The target is an oxidoreductase from Streptomycetaceae, possibly a single domain of it.

Target sequence: MDHVACRGGENFLKVWSHSGGRDSVDCYANRGRTNFGGWWVDRISTGNNDLIYYDENGDSVKIERWHDITFPNRPPKVSTIEIL

Starting nanobody, numbered sequentially: QVQLVESGGGLVQAGGSLRLSCAASGRTDSDHFMGWFRQAQGKEREFVATIRWSYGSPYYTNSVKGRFTISRDDATNTVYLQMNSLKPEDTAIYYCAATESRVIITLSREESYDYWGQGTQVTVSS

This is the structural model for those sequences.
């Protein structure tokens, strides 16, 4: 799983998150798993990737490729992400 | 319509092993999950393990990691739960469950599962 530049990457997994008053947008490609550090996730665009994210409540959540999901009220606090 | 039939439950001494099977019949979607929940007497039904059918990727509740292994056999549409190092606390009715394909699936929540078996009893004696 590779952390990549977001430019021109509609195929990439794209994650909008925040922590401690800071916002971040991160893009990923290729199968694998990586620590996400417990940031609050506001939006996910899966691109050409099936995603599992692991939240700090112990839930594992699958989001299918080619979807754009927003978490307006209760963003999950995500410890780990995995492209399948 | 999917039908799920569990087998392999029984009585076993603590420290022993059991293998549960769940055979699915009917049409299955290519990107569904199939797995196990359990319910001890007087308690709510809880998640044990599930496997993503397309890739065979397994997911476990913390209390069974390292002791239980979920696997699948695509040729027979069957999921297995190998339960090792069994403890009296593992005593429960074990239910097989399967999802339909959906954009978002919370794997540990029983509300995510559309199809359920009748259950098979596992009893672990001290």
């Amino acid at each position: 799983m590779d952390h990549v530049a977001c430019r021109g990457g509609e195929n990439f997994l794209k994650v909008w998150s925040h922590s401690g008053g800071r916002d971040s947008v991160d893009c990923y490609a290729n199968r694998g798993r990586t620590n996400f550090g417990g940031w609050w996730v506001d939006r996910i665009s899966t691109g050409n990737n099936d995603l599992i994210y692991y939240d700090e409540n112990g839930d594992s959540v699958k989001i299918e490729r080619w979807h754009d999901i927003t978490f307006p009220n209760r963003p999950p606090k995500v410890s780990t992400i995995e492209i399948l | 319509q999917v039908q799920l039939v569990e087998s392999g439950g029984g009585l076993v001494q603590a420290g022993g092993s059991l293998r549960l099977s769940c055979a699915a019949s009917g049409r299955t979607d290519s990107d569904h999950f199939m797995g196990w929940f359990r319910q001890a007497q007087g308690k709510e039904r809880e998640f044990v393990a599930t496997i993503r059918w397309s890739y065979g990727s397994p997911y476990y509740t913390n209390s069974v990691k390292g002791r239980f292994t979920i696997s699948r056999d695509d040729a027979t549409n069957t999921v297995y739960l190998q339960m090792n190092s069994l403890k009296p606390e593992d005593t429960a009715i074990y239910y097989c469950a399967a999802t339909e394909s959906r954009v978002i699936i919370t794997l540990s929540r029983e509300e995510s599962y559309d199809y359920w078996g009748q259950g098979t009893q596992v009893t672990v004696s001290s």

All structures and changes in binding here are computed, not measured.

## Mutant 1: Y55I+T106Y

Binder Tyr55, in CDR2, grazes target Asp50 and Arg65, while Thr106, in CDR3, rests against target Asp59 and Val61. With Y55I+T106Y, the predicted complex stays about as stable as before, and neither mutation is kept. Ile55 meets target Leu84 and Tyr106 retains only Val61, so gain and loss may cancel.

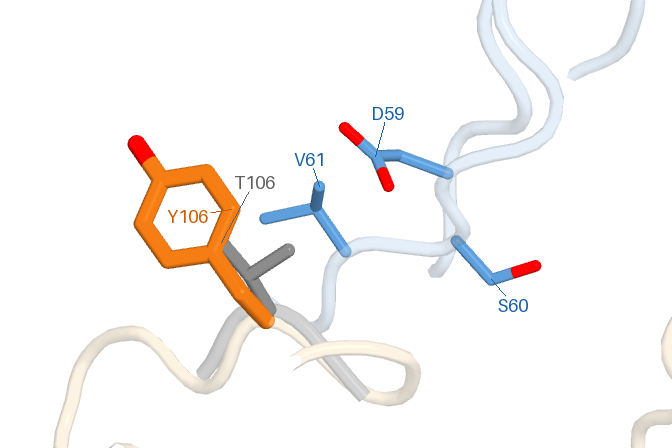
T106Y near target Asp59, Ser60 and Val61, with the old side chain gray, the new one orange and target residues blue. Each close-up shows one of several predicted models, with close polar atoms joined by dashes; only those that persist from model to model count as bonds in the text.

## Mutant 2: L107R+S108N

Binder Leu107 lies against target Ser60 and pairs with it backbone to backbone. Its neighbour Ser108 hydrogen-bonds to target Asp59. Judged against the best design so far, L107R+S108N confers greatly diminished predicted binding. No reliable pose emerges. A charged arginine may suit this strand edge less than leucine does, but the mutations are not separated.

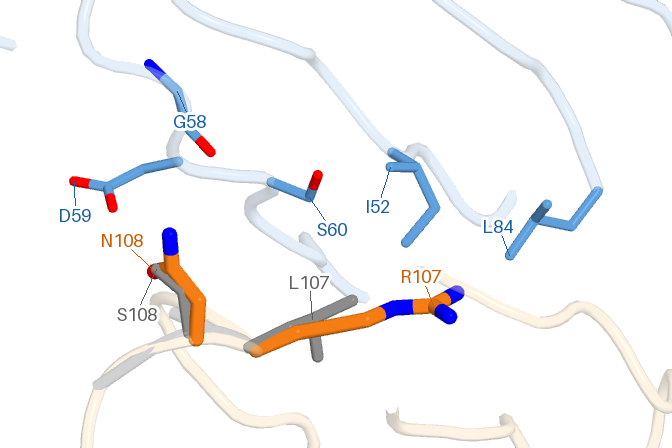
L107R+S108N laid onto the earlier pose, near target Gly58, Asp59 and Ser60.

## Mutant 3: F33W+S108L

Binder Phe33, in CDR1, leans on target Lys62, and Ser108 bonds to target Asp59. F33W+S108L seems to diminish predicted affinity sharply, leaving the binder's placement uncertain. Leucine cannot hydrogen-bond to a carboxylate, and tryptophan may crowd Lys62. Either could be responsible.

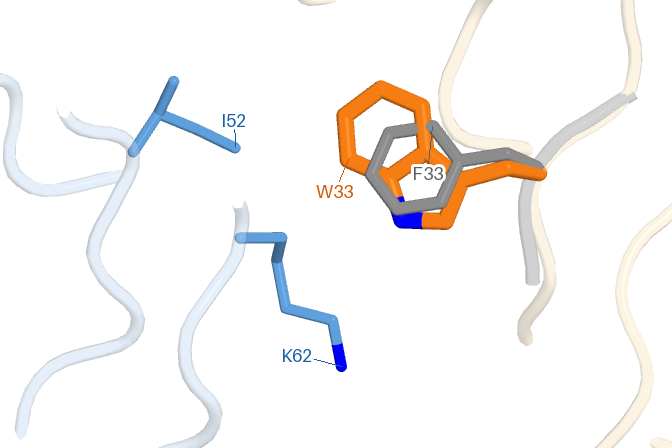
F33W laid onto the earlier pose, near target Ile52 and Lys62.

## Mutant 4: F33W+R52Y

Binder Phe33 contacts target Lys62. Arg52, in CDR2, lies against target Asp50 and Leu84, forming a salt bridge with the aspartate. The computed verdict on F33W+R52Y is probably a much worse binder, with no dependable pose. Recurring F33W is a suspect, although a rigid ring at 52 could also fit badly.

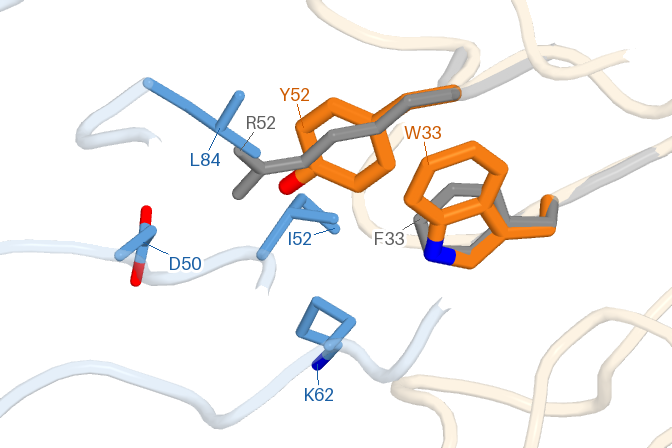
F33W+R52Y laid onto the earlier pose, near target Asp50, Ile52, Lys62 and Leu84.

## Mutant 5: R52S

Binder Arg52, with its salt bridge to target Asp50 and contact with Leu84, alone changes to serine. Here is the call for R52S: predicted binding is far up, making this the best design so far.

Ser52 has no lasting target contact, but binder Tyr55 now settles against target Asp50 and hydrogen-bonds to it and Arg65. Binder Arg102 loses its bond to the backbone of target Lys62, and Ile105 no longer nestles against that lysine. The long arginine probably kept Tyr55 from a better position, so even a salt bridge can be worth giving up.

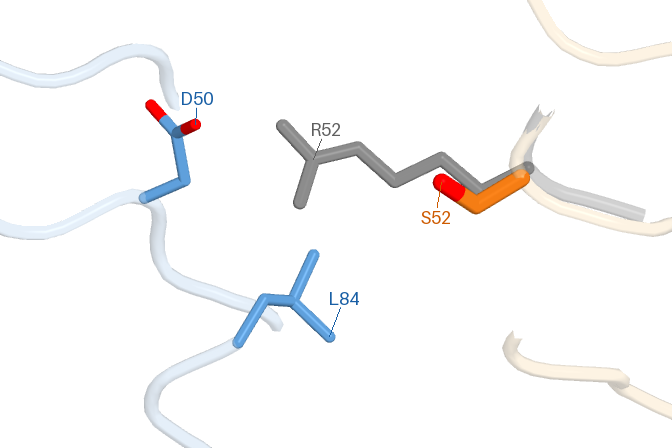
R52S near target Asp50 and Leu84.

## Mutant 6: R102F+R109K

In CDR3, binder Arg102 now only brushes target Glu64, and Arg109 brushes Asp59. What R102F+R109K does to predicted binding is reduce it greatly. Phe102 remains peripheral, Lys109 makes no stable contact, and binder Ile104 shifts from target Ile69 to Val61 and Phe71. Weaker attraction to the acidic residues may matter, but these contacts do not clearly explain so large a drop.

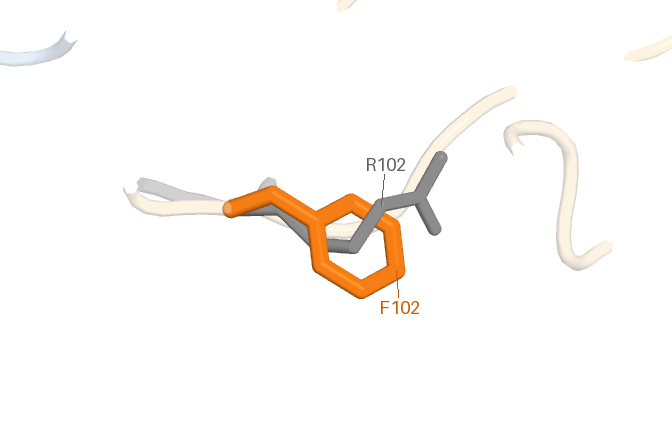
R102F, with no target residue close enough to draw.

## Mutant 7: T106G+L107F

Binder Thr106 covers target Asp59 and Val61, and Leu107 pairs with target Ser60. Owing to T106G+L107F, the modelled complex weakens severely and has no trustworthy pose. Glycine removes a side chain and loosens the backbone, which could undo the strand pairing. The bulkier Phe107 may contribute.

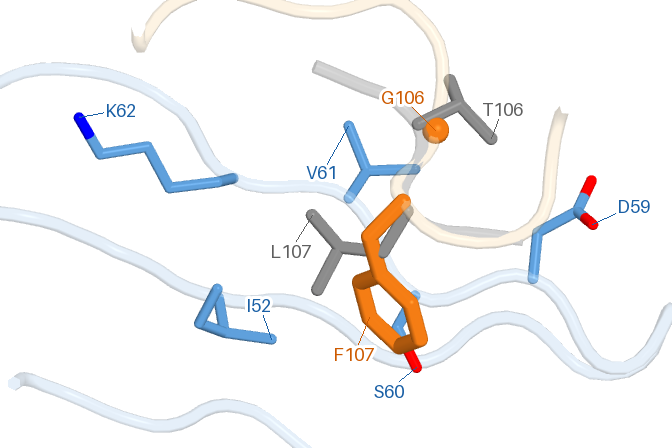
T106G+L107F laid onto the earlier pose, near target Asp59, Ser60 and Val61.

## Mutant 8: S57Q+S108N

Binder Ser57, in CDR2, skims target Glu82 and Leu84, while Ser108 bonds to target Asp59. Against the best design so far, S57Q+S108N confers improved predicted binding, and both mutations are carried forward.

Gln57 stays marginal. Asn108 rests against Asp59, keeps that hydrogen bond and adds bonds to the backbone of target Gly58 and Ser60. Its amide, both donor and acceptor, is the likelier source of the gain, though it is not tested alone. This also points suspicion at L107R in mutant 2.

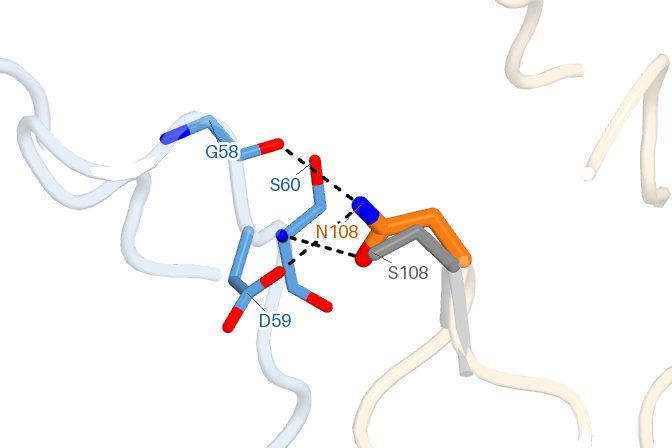
S108N near target Gly58, Asp59 and Ser60.

## Mutant 9: V103H

Binder Val103, in CDR3, pairs its backbone with target Glu64 and touches His67. V103H seems to diminish predicted affinity greatly, and no convincing pose remains. Compact, branched valine favors an extended strand, whereas the larger, polar histidine probably fits poorly beside His67.

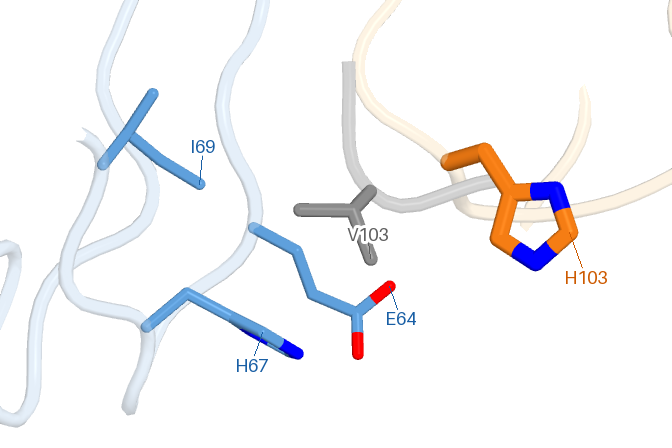
V103H laid onto the earlier pose, near target Glu64, His67 and Ile69.

## Mutant 10: S101T+R109A

In CDR3, binder Ser101 has no persistent target contact, and Arg109 forms a salt bridge with target Asp59 in the current model. The prediction marks S101T+R109A as probably a far worse binder, with an unresolved pose. Alanine cannot keep the salt bridge, though Thr101 might also disturb the loop.

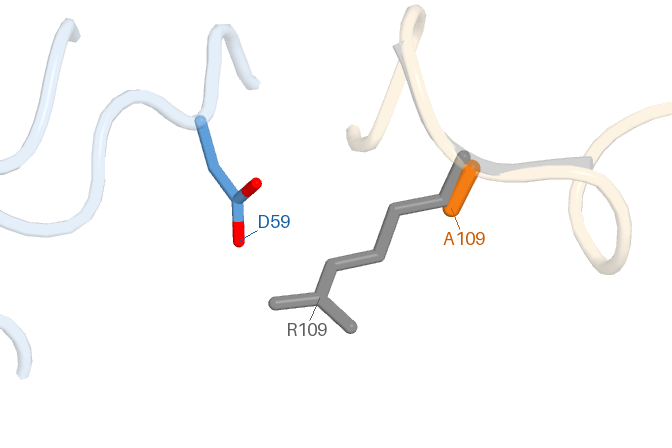
R109A laid onto the earlier pose, near target Asp59.

## Mutant 11: Y55R+S101G

Binder Tyr55 hydrogen-bonds to target Asp50 and Arg65 and lies against Asp50 and Leu84, while Ser101 makes no regular contact. The call for Y55R+S101G is that predicted binding is far down, with no credible pose. Arginine would bring positive charge beside target Arg65, and glycine may slacken CDR3.

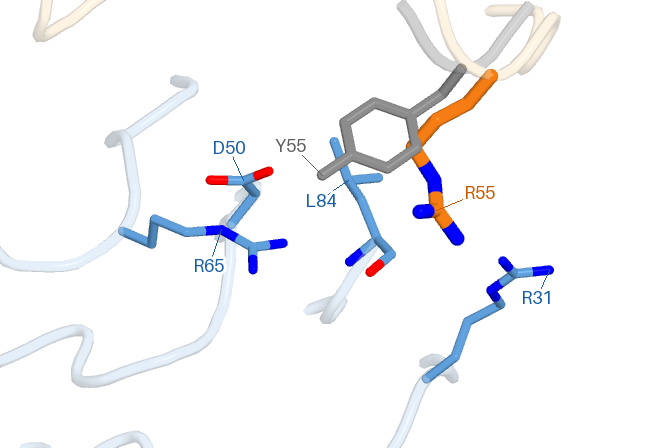
Y55R near target Asp50, Arg65 and Leu84.

## Mutant 12: Y55N

Binder Tyr55, which links target Asp50, Arg65 and Leu84, is the only residue changed. What Y55N does to predicted binding is cut it sharply, leaving the pose undetermined. Asparagine probably lacks the reach and surface of the phenol ring. Ile55 was tolerated in mutant 1, but Arg52 was then present and Tyr55 hardly engaged.

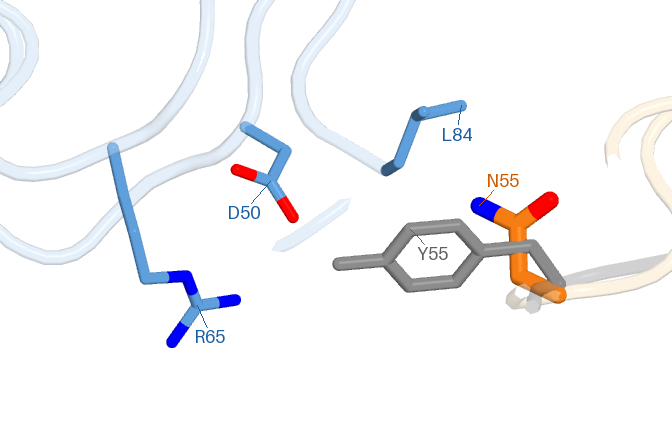
Y55N laid onto the earlier pose, near target Asp50, Arg65 and Leu84.

## Mutant 13: Y59W+T106I

Binder Tyr59, in CDR2, sits against target Ile52, and Thr106 against target Asp59 and Val61. Owing to Y59W+T106I, the modelled complex strengthens, and this becomes the best design so far.

Trp59 spans target Ile52, Tyr54 and Leu84 and hydrogen-bonds to Tyr54. Ile106 keeps the threonine's partners with a greasier side chain. Binder Gln57 gains a hydrogen bond to target Glu82, while Asn108 loses its bond to Gly58. The broad indole plausibly covers this hydrophobic patch better, although either mutation may help.

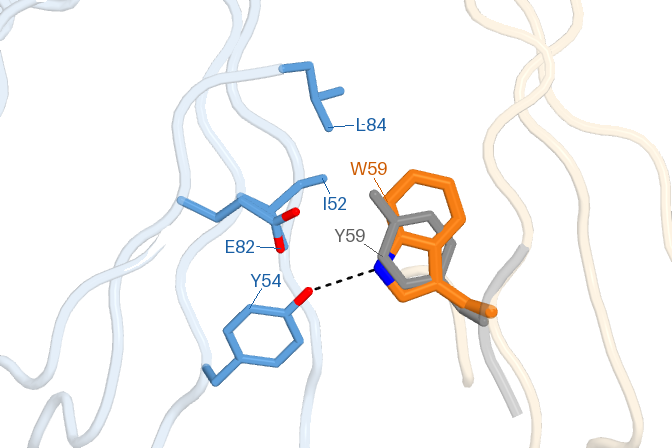
Y59W near target Ile52, Tyr54, Glu82 and Leu84.

## Mutant 14: W59Y+R102G

Binder Trp59 covers target Ile52, Tyr54 and Leu84, and Arg102 grazes target Glu64. Compared with the best design so far, W59Y+R102G confers diminished predicted binding. Tyr59 loses Leu84 and the hydrogen bond to Tyr54, and binder Gln57 trades its Glu82 bond for contact with Leu84. Gly102 stays marginal, so the smaller ring is the more visible cause.

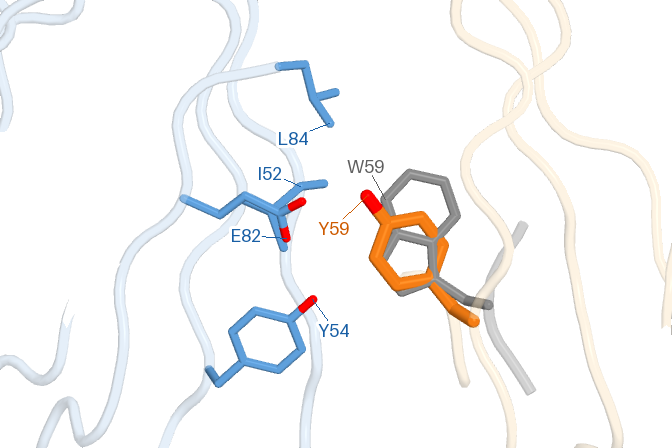
W59Y near target Ile52, Tyr54, Glu82 and Leu84.

## Mutant 15: S54A+W59Y

Binder Ser54, in CDR2, has no sustained target contact, while Trp59 covers the patch around target Tyr54. S54A+W59Y seems to lower predicted affinity. Ala54 also stays clear of the target, and Tyr59 and Gln57 change just as in mutant 14. The same losses with a different partner mutation suggest that tryptophan matters here.

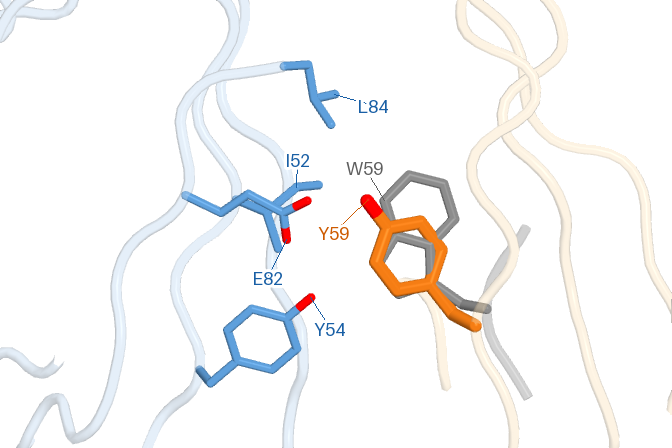
W59Y beside target Ile52, Tyr54, Glu82 and Leu84.

## Mutant 16: R102I+I105S

Binder Arg102 lightly contacts target Glu64, and Ile105 pairs its backbone with target Lys62. By prediction, R102I+I105S is probably a much worse binder, and it finds no settled pose. Serine can make the same backbone bonds but favors a strand less than isoleucine. Losing the charge at 102 may also count.

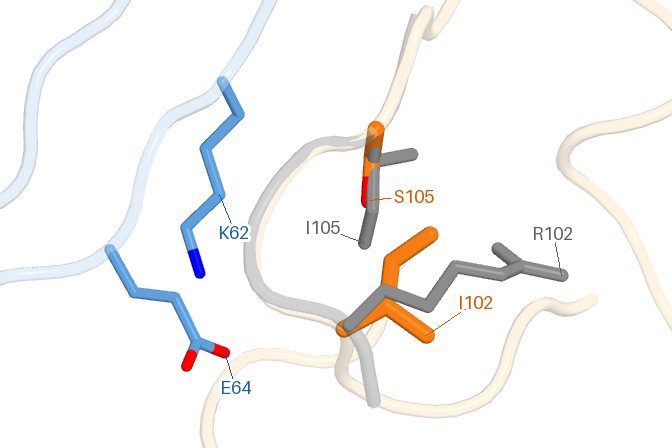
R102I+I105S near target Lys62 and Glu64.

## Mutant 17: Y55N+I104F

Binder Tyr55 bonds to target Asp50 and Arg65, and Ile104, in CDR3, rests on target Ile69. The call for Y55N+I104F is that predicted binding is steeply down, without a reliable pose. Y55N alone did as much in mutant 12, so little can be learned about Phe104.

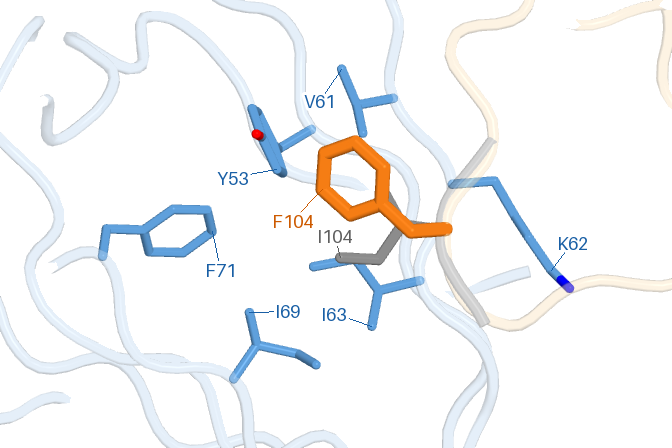
I104F near target Val61, Ile63, Ile69 and Phe71.

## Mutant 18: Y55H+L107G

Binder Tyr55 joins target Asp50, Arg65 and Leu84, while Leu107 pairs with target Ser60. What Y55H+L107G does to expected binding is reduce it greatly, leaving the placement uncertain. Histidine may be too short to replace the tyrosine's bonds, and glycine may fray the paired strand.

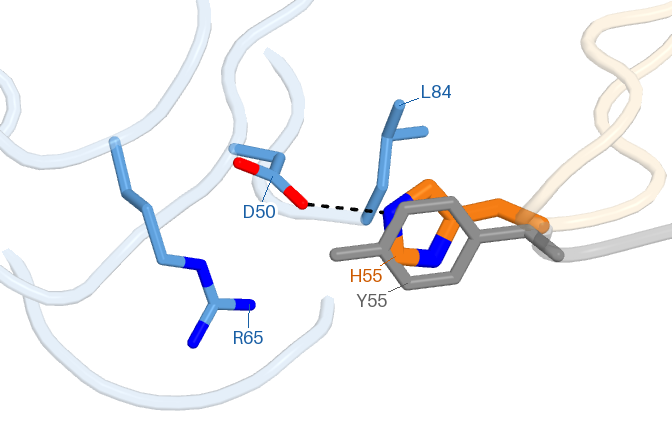
Y55H near target Asp50, Arg65 and Leu84.

## What this target wants

The overall best is mutant 13, carrying R52S+S57Q+Y59W+T106I+S108N. It has a confidently modelled interface and is predicted to bind far better than the starting design.

Final sequence: QVQLVESGGGLVQAGGSLRLSCAASGRTDSDHFMGWFRQAQGKEREFVATISWSYGQPWYTNSVKGRFTISRDDATNTVYLQMNSLKPEDTAIYYCAATESRVIIILNREESYDYWGQGTQVTVSS

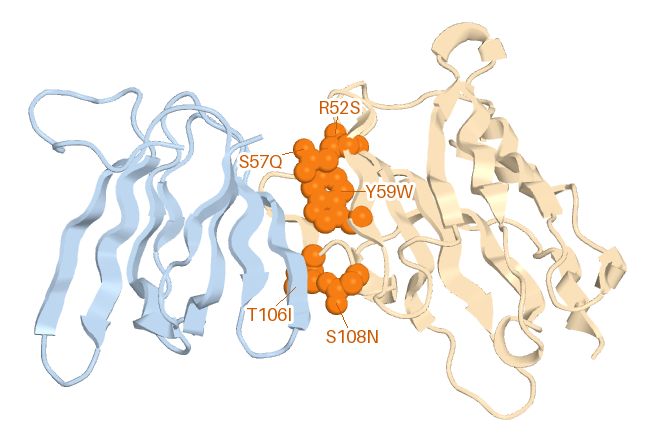
The final complex, with the target pale blue, the binder pale orange and side chains that differ from the start as orange spheres.

The predictions favor an extended CDR3 whose Val103, Ile105 and Leu107 pair backbones with target Glu64, Lys62 and Ser60. Aliphatic side chains suit this stretch, including Ile104 against target Ile69 and Ile106 over Val61. Around target Asp59, the models favor a hydrogen-bonding amide at binder 108 and arginine at 109.

In CDR2, they favor a small residue at 52, apparently letting Tyr55 reach target Asp50 and Arg65. Tryptophan at 59 covers target Ile52, Tyr54 and Leu84, with binder Gln57 bonding to target Glu82. In CDR1, Phe33 stays against target Lys62.

The predictions argue most directly against arginine at binder 52, histidine at 103 and, once Tyr55 is engaged, asparagine at 55. On evidence from paired mutations only, they also discourage tryptophan at 33, glycine or serine within the paired strand, and replacing Arg102 or Arg109.